Interviewer: The target is a bacterial Exodeoxyribonuclease X-like C-terminal domain-containing protein, possibly just one domain of it, and the binder is an antibody Fv.

The target sequence is: MSSNGSPVTGVIDENLVIIDFGKYEGKTVEQIAELDPVFYDRLASEKENGIFAIRRHRDKTFRLYLNPLSMMDH

The starting design is: VH: QVQLVQSGAEVKKPGASVKVSCKAFGYNFTKHVIHWVRQAPGQGLEWVGWIYPNSGNTRYAQKFQGRVTMTRDTSISTAYMELSRLRSDDTAVYYCARENWFWPGTLDSWGQGTMVTVSS VL: DIQMTQSPSSVSASVGDRVTIACQASQYIGEWLNWYQQRPGKAPQLLIYKSDILESGVPSRFSGSGSGTDFTLTINSLQPEDFATYYCQQSDSTPLTFGGGTKLEIK

Computed backbone of the complex, before any changes:
């Protein structure tokens, strides 16, 4: 089950993935791992539940955003 | 309909301990940090600490370090706060509160409070 | 620790009035400020988070503003049920800290 990549972003480098919601909007996943390890753990645990998705953005970065369907269950 | 239901009022003598429970309903207990906040009679709100139920990790305000222990039982969706070596200035209402998932530090649901009275 | 200073400590106003409550942080906290309402004998309830976002179910007569160190809660067209104590709280870092409270009394 484990990969060589991130438990949150998979094969995408964590410094390229920007949070697009909540308190940490605008921070990279790499920054969150240091700033708020509890929130990082929640992202990792929710990855398998489809709570968020990652999409390519301009300029070789990615956005981590809430899956619209999952918002109805929180 | 998130709801946090706390244990009943306690009267204690100085030097004793008290353990307050906080049972969670209507959401996944393991995914939200639980904070404890107290309020002495006629006074404002004072943060005691938090517990993350998924891991059991805690953080306590410095003034409570060494006297407070926060635990949880995930099988019954319940958080606990135990305060030891009680003294009269620990008399307060103790609240548990749920941290919002998206907004760390924001307390979006509160228990009804548990009055702890410490008197000789 | 970040100290939160609220003013005034109490205010009397009439139904229909506009009331403002100020909150100042001892250091820069960005927009990370929340407001709670506490009715007598009840637990606090979240009103506003991130300085100006209303919690679900909060009447639109409540509003928040500010950033950095200076913040304001405004109640437009005060209603009898708004009799309560209001607390600001910084959510920037632990320990979470609260203002001393503002008691709103309806004339």
């Amino acid at each position: 089950m484990s990969s060589n990549g991130s438990p949150v972003t998979g094969v995408i480098d964590e410094n390229l993935v920007i949070i697009d919601f909540g308190k940490y909007e605008g921070k990279t996943v790499e920054q969150i791992a240091e700033l708020d390890p509890v929130f990082y753990d929640r992202l990792a645990s929710e990855k398998e539940n489809g709570i968020f998705a990652i999409r390519r953005h301009r300029d070789k970065t990615f956005r981590l955003y809430l899956n619209p369907l999952s918002m109805m269950d929180h | 309909q998130v709801q946090l239901v706390q244990s009943g009022a306690e009267v204690k003598k100085p030097g004793a301990s008290v353990k307050v429970s906080c049972k969670a309903f209507g959401y996944n207990f393991t995914k939200h940090v639980i904070h404890w906040v107290r309020q002495a009679p006629g006074q404002g709100l004072e943060w005691v600490g938090w517990i993350y139920p998924n891991s059991g990790n805690t953080r306590y305000a410095q003034k409570f370090q060494g006297r407070v222990t926060m635990t949880r039982d995930t099988s019954i969706s319940t958080a606990y706060m135990e305060l030891s070596r009680l003294r009269s200035d620990d008399t307060a209402v103790y609240y548990c509160a749920r941290e919002n998932w998206f907004w760390p530090g924001t307390l979006d649901s509160w228990g009804q409070g548990t009055m702890v009275t410490v008197s000789s | 620790d970040i100290q939160m200073t609220q003013s005034p400590s109490s205010v009397s106003a009439s139904v229909g009035d506009r009331v403002t409550i100020a909150c100042q942080a001892s250091q820069y906290i960005g927009e990370w400020l929340n407001w709670y309402q506490q009715r007598p004998g009840k637990a606090p309830q979240l009103l506003i988070y991130k300085s100006d976002i209303l919690e679900s179910g909060v009447p639109s007569r409540f509003s928040g503003s500010g950033s950095g160190t200076d913040f304001t809660l405004t109640i437009n067209s005060l209603q009898p049920e708004d009799f309560a104590t209001y607390y600001c709280q910084q959510s920037d870092s632990t320990p979470l800290t609260f203002g001393g409270g503002t008691k709103l009394e309806i004339k």

How does this design sit on the target?

Designer: All structures and outcomes here come from computational prediction, with no assay behind them. Numbering is sequential along each chain and follows no antibody scheme.

CDR-H3 supplies much of the interface. VH W101 lies against target F21, R42 and I51, while VH F102 meets target F21 and L66. VH W103 covers target G22 and K23, and VH P104 rests against target K23, Y24 and F39. Salt bridges join VH E99 to target R42 and VH K31 to target E46. In CDR-H2, VH W50 and Y52 touch target V38 and R42 respectively. VL W32 and S91 both engage target K23.

Interviewer: What happens with VH W101F?

Designer: It is predicted to be tolerated, ranking about level with the start, which remains the working design. Phenylalanine keeps the packing and backbone hydrogen bond with target R42, and trades target F21 and I51 for E46. A smaller aromatic ring seems an adequate stand-in.

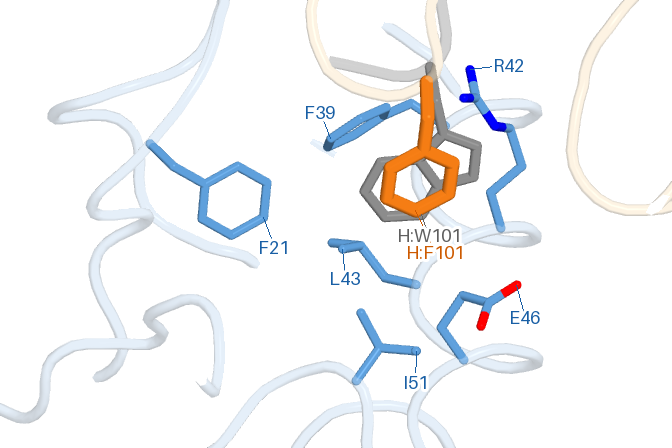
VH W101F is shown with the old side chain in gray, the new one in orange, and target residues including F21, R42, E46 and I51 in blue. The close-ups each come from a single predicted structure, whose polar contacts are dashed; a bond that most other predictions lack is treated as absent in the text.

Interviewer: And VH W103E?

Designer: That variant ranks far lower. Tryptophan lies over target G22 and K23, whereas with glutamate the binder cannot be placed reliably. Glycine leaves the target backbone exposed to a broad ring, and a possible charge pair with the lysine apparently cannot replace that cover.

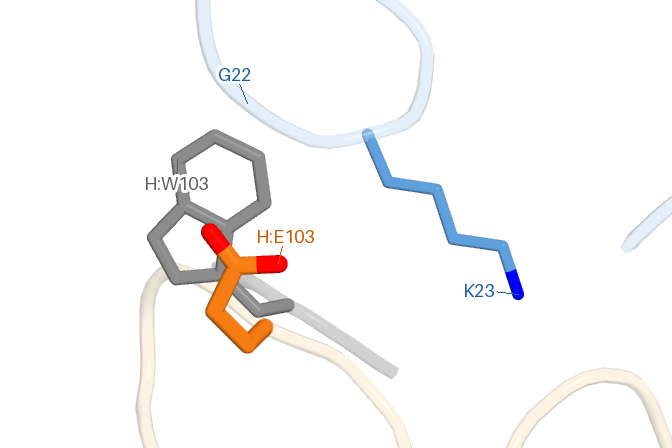
VH W103E is shown beside target G22 and K23.

Interviewer: How does VH E99G fare?

Designer: It is strongly disfavored by the calculation. Glycine removes the carboxylate that pairs with target R42, and no dependable binding arrangement emerges. The cost may come from the lost charge, from extra flexibility at the base of CDR-H3, or from both.

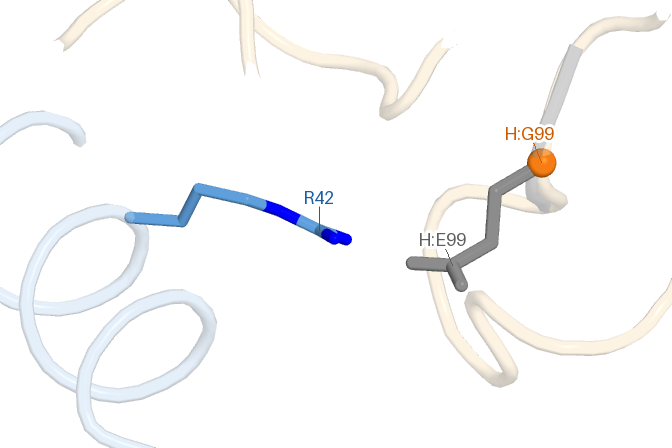
VH E99G is laid onto the working design's pose, near target R42.

Interviewer: What about VH W101Q?

Designer: It underperforms in silico. Tryptophan packs against target F21, R42 and I51, but the glutamine variant has an uncertain placement. Since phenylalanine is tolerated, I infer that this partly hydrophobic patch prefers an aromatic face to a flexible polar amide.

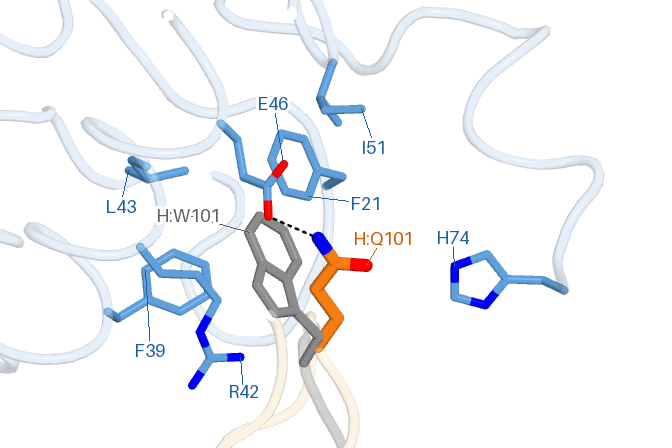
VH W101Q appears among target residues including F21, F39, R42 and I51.

Interviewer: What does VH W103Q do?

Designer: It is predicted to be severely damaging. The ring over target G22 and K23 is gone, and the modelled complex becomes unreliable. Neutral glutamine fares badly just as glutamate does, which points to the missing tryptophan more than to an unwelcome charge.

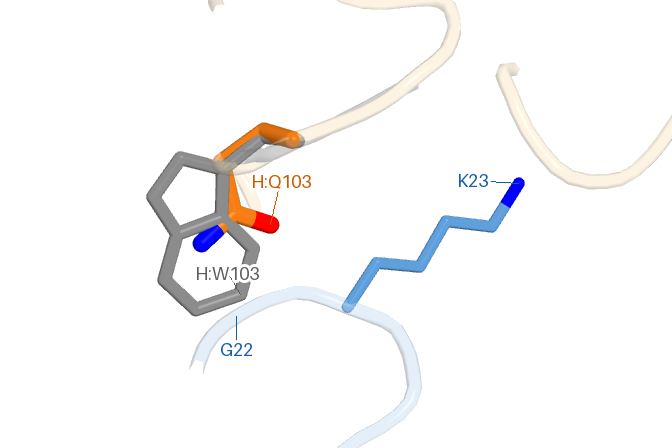
VH W103Q is drawn with target G22 and K23.

Interviewer: On the other chain, how does VL S91T rank?

Designer: About the same, so the working design stays as it is. Serine and threonine at this CDR-L3 position both make a backbone hydrogen bond to target K23. A main-chain interaction is plausibly indifferent to an added methyl group.

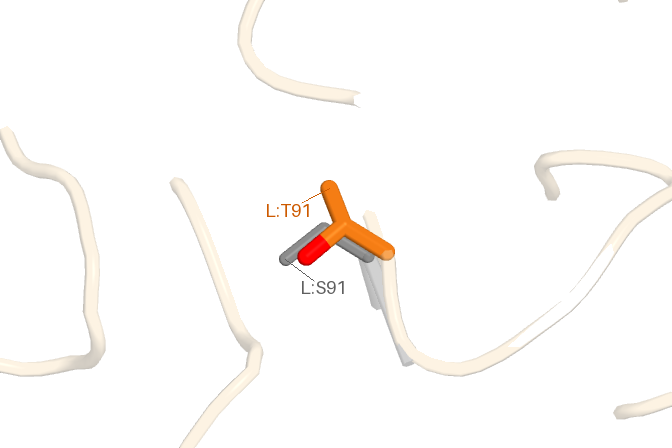
VL S91T is shown with no target residue close enough to be drawn.

Interviewer: What is the result for VH V33Y?

Designer: It ranks much lower. Valine in CDR-H1 only grazes target V38, and with tyrosine the prediction finds no convincing fit. A large ring may crowd the interface or the neighboring binder loops, since a light contact need not mean spare room.

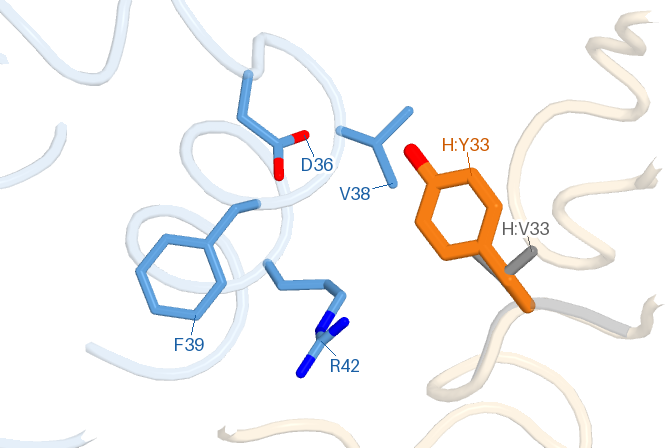
VH V33Y is laid onto the working design's pose, with target D36, V38, F39 and R42.

Interviewer: And VL W32F?

Designer: It outperforms the start in silico and becomes the working design. Both rings at this CDR-L1 position lie against target K23, whose long aliphatic stem suits an aromatic partner. Phenylalanine may fit more comfortably, but the unchanged contact does not explain the gain.

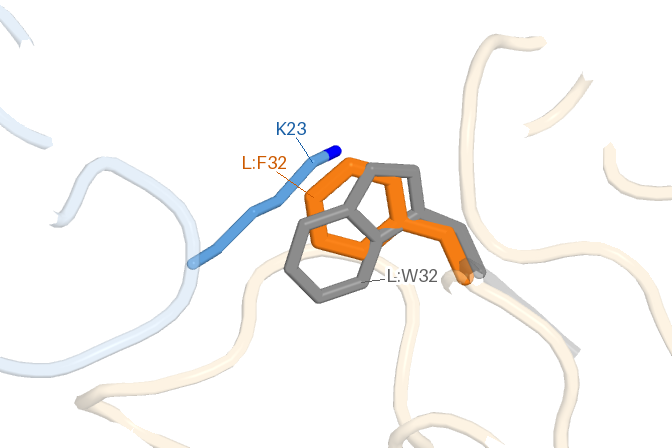
VL W32F is shown next to target K23.

Interviewer: With VL F32 in place, what does VH V33A do?

Designer: It is predicted to be highly damaging. A glancing contact with target V38 gives way to an equally faint one with target R42, which hardly accounts for so large a drop. With both tyrosine and alanine disfavored, valine may be the size needed to support the surrounding loops.

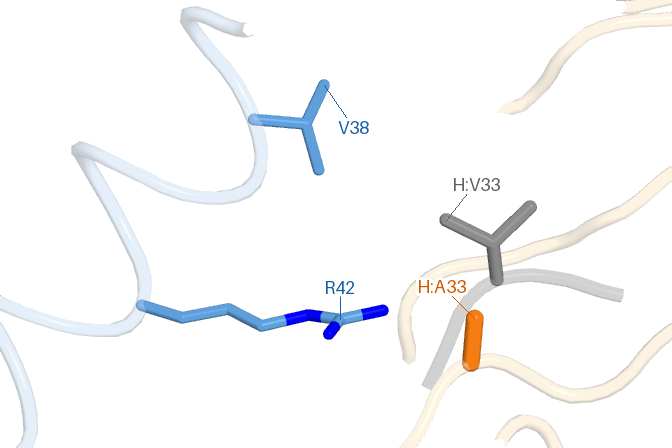
VH V33A appears with target V38 and R42.

Interviewer: How about VH P104R?

Designer: The calculation disfavors it heavily. In the working design, proline nestles against target K23, Y24 and F39 and makes a backbone hydrogen bond to K23. The arginine variant has no trustworthy placement. Proline probably shapes the loop while fitting the aromatic surface, whereas arginine brings bulk and positive charge toward target K23 and R42.

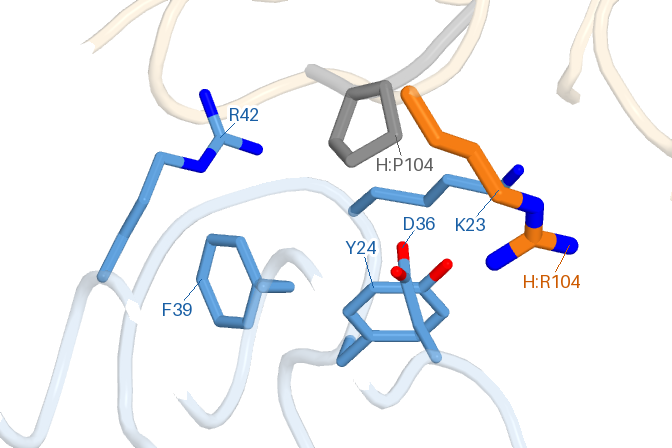
VH P104R is laid onto the working design's pose, among target K23, Y24, D36, F39 and R42.

Interviewer: What comes of VH N100W?

Designer: It ranks lower. Asparagine at this CDR-H3 position just brushes target R42, while tryptophan packs against target H74 and hydrogen bonds to it. VH W101 also gains target I51 and L66, and VH F102 gains target G22. However, VL D92 loses its backbone hydrogen bond to target K23. That loss, or strain from the larger ring, may outweigh the added packing.

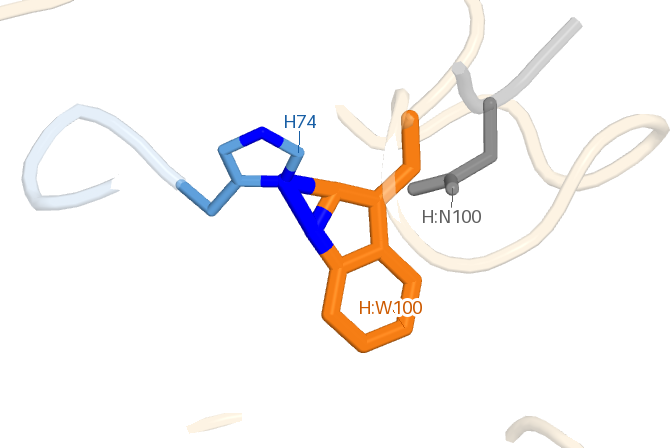
VH N100W is drawn beside target H74.

Interviewer: And VH W101E?

Designer: This variant underperforms in silico. In the working design, tryptophan contacts target F21, F39 and R42, with a backbone hydrogen bond to the arginine. Glutamate holds no consistent contact, and the binder sits differently. As with glutamine, a polar side chain seems a poor replacement for the ring, even with an arginine available as a charge partner.

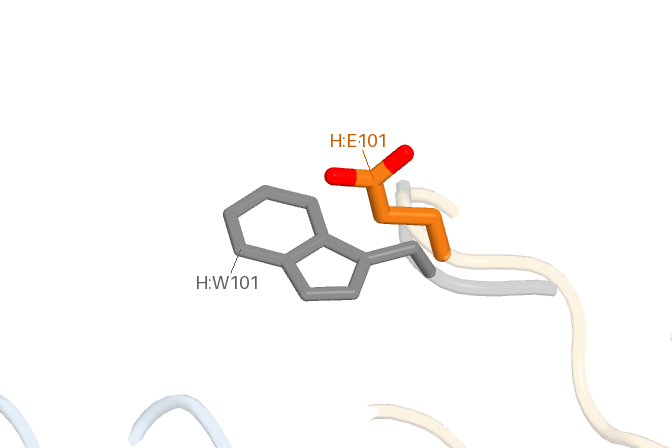
VH W101E is shown with the old binder laid onto the new pose and no target residue near enough to be drawn.

Interviewer: How does VH W101F rank now that VL F32 is present?

Designer: It is again predicted to be tolerated, with no clear change, so tryptophan stays. Phenylalanine preserves the packing and backbone hydrogen bond with target R42, and touches target E46 and H74 in place of F21 and F39. Both aromatic residues lie against that arginine, which suggests this is the interaction to preserve.

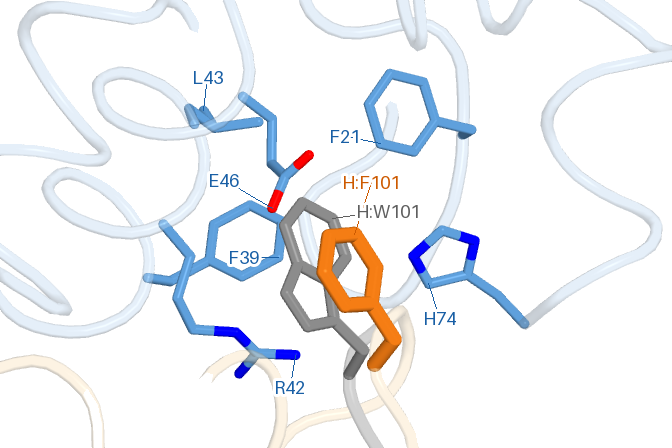
VH W101F appears with target residues including F21, F39, R42, E46 and H74.

Interviewer: What happens with VH S55R + VH F102I?

Designer: The pair ranks far higher, and both substitutions enter the working design. In CDR-H2, VH S55 has no lasting target contact, whereas arginine reaches target D41, packing against it and forming a salt bridge. In CDR-H3, isoleucine keeps the phenylalanine's contacts with target F21 and L66 and its main-chain hydrogen bond with target K23, but gives up target M71.

Elsewhere, VH K31 gains packing against target R42, and VH W101 against target L66. Target R42 loses its packing with VH Y52 and its salt bridge with VH E99, so that bridge appears dispensable in this setting. The new charge pair is an appealing explanation, but neither substitution is seen alone, so neither can take the credit.

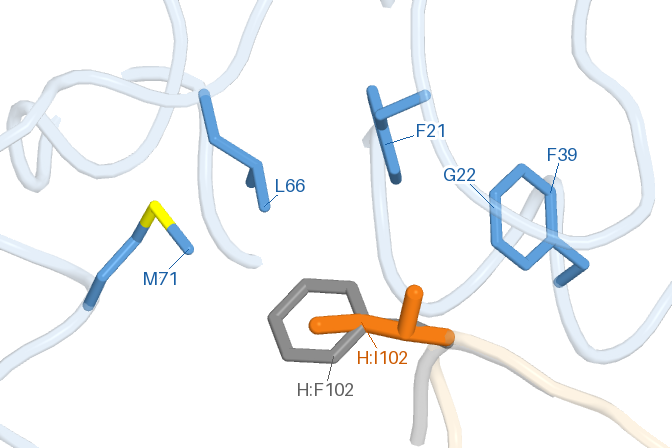
VH F102I is shown with target F21, G22, F39, L66 and M71.

Interviewer: What about VH N54R?

Designer: It is predicted to be advantageous and is carried forward. Asparagine at this CDR-H2 position hydrogen bonds to target D41. Arginine makes a salt bridge there instead and also lies against target S45, so its charge and reach probably both help. VH W101 gains contact with target L43 as well. The positive charges of VH K31 and target R42 come close together, but any repulsion does not cancel the gain.

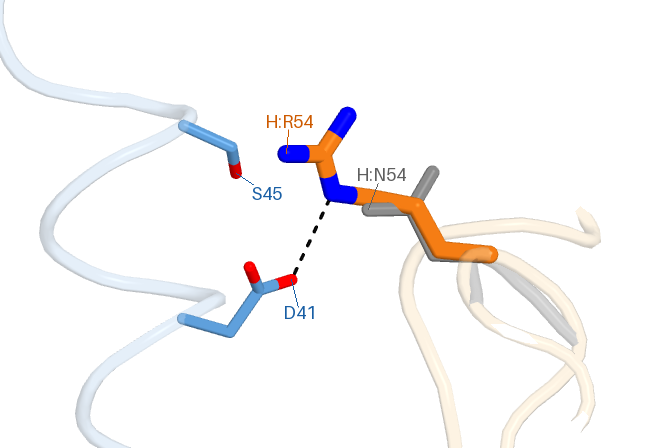
VH N54R is drawn with target D41 and S45.

Interviewer: Which design ranks highest overall?

Designer: The one carrying VL W32F + VH S55R + VH F102I + VH N54R. It ranks far above the start, and its interface is predicted with confidence.

Its sequence is: VH: QVQLVQSGAEVKKPGASVKVSCKAFGYNFTKHVIHWVRQAPGQGLEWVGWIYPRRGNTRYAQKFQGRVTMTRDTSISTAYMELSRLRSDDTAVYYCARENWIWPGTLDSWGQGTMVTVSS VL: DIQMTQSPSSVSASVGDRVTIACQASQYIGEFLNWYQQRPGKAPQLLIYKSDILESGVPSRFSGSGSGTDFTLTINSLQPEDFATYYCQQSDSTPLTFGGGTKLEIK

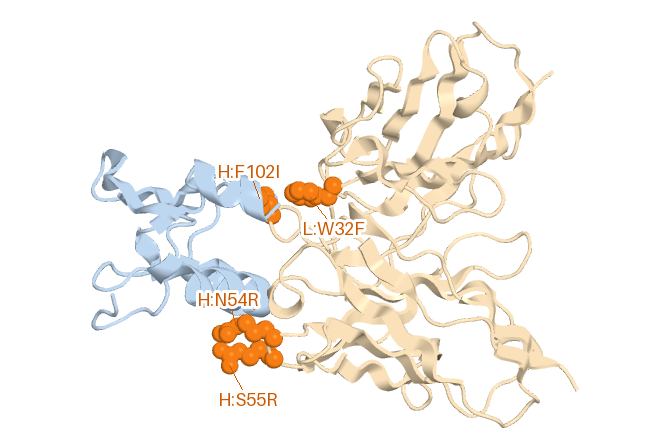
The whole final complex is shown with the target in pale blue, the binder in pale orange, and side chains that differ from the start as orange spheres.

Interviewer: What does this target want from a binder?

Designer: The predictions favor a hydrophobic CDR-H3 spanning the target's F21 to Y24 loop and the neighboring helix. That means an aromatic residue at VH 101, tryptophan at VH 103 and proline at VH 104. VH 102 meets target F21 and L66 with a nonpolar side chain, isoleucine in the top design. Target K23 is held by both chains, through packing and backbone hydrogen bonds. Beside it, phenylalanine is preferred to tryptophan at VL 32, and either serine or threonine serves at VL 91.

Along the helix, the calculation favors positive charge facing target D41, with arginine supported individually at VH 54 and as part of a pair at VH 55. VH W50 and Y52 cover target V38, and VH K31 pairs with target E46, although no variant tests those positions.

The predictions argue against glutamate or glutamine at VH 101 and 103, arginine at VH 104, tryptophan at VH 100 and glycine in place of VH E99. They also favor keeping VH V33, where both a larger and a smaller side chain rank far lower even though valine scarcely meets the target.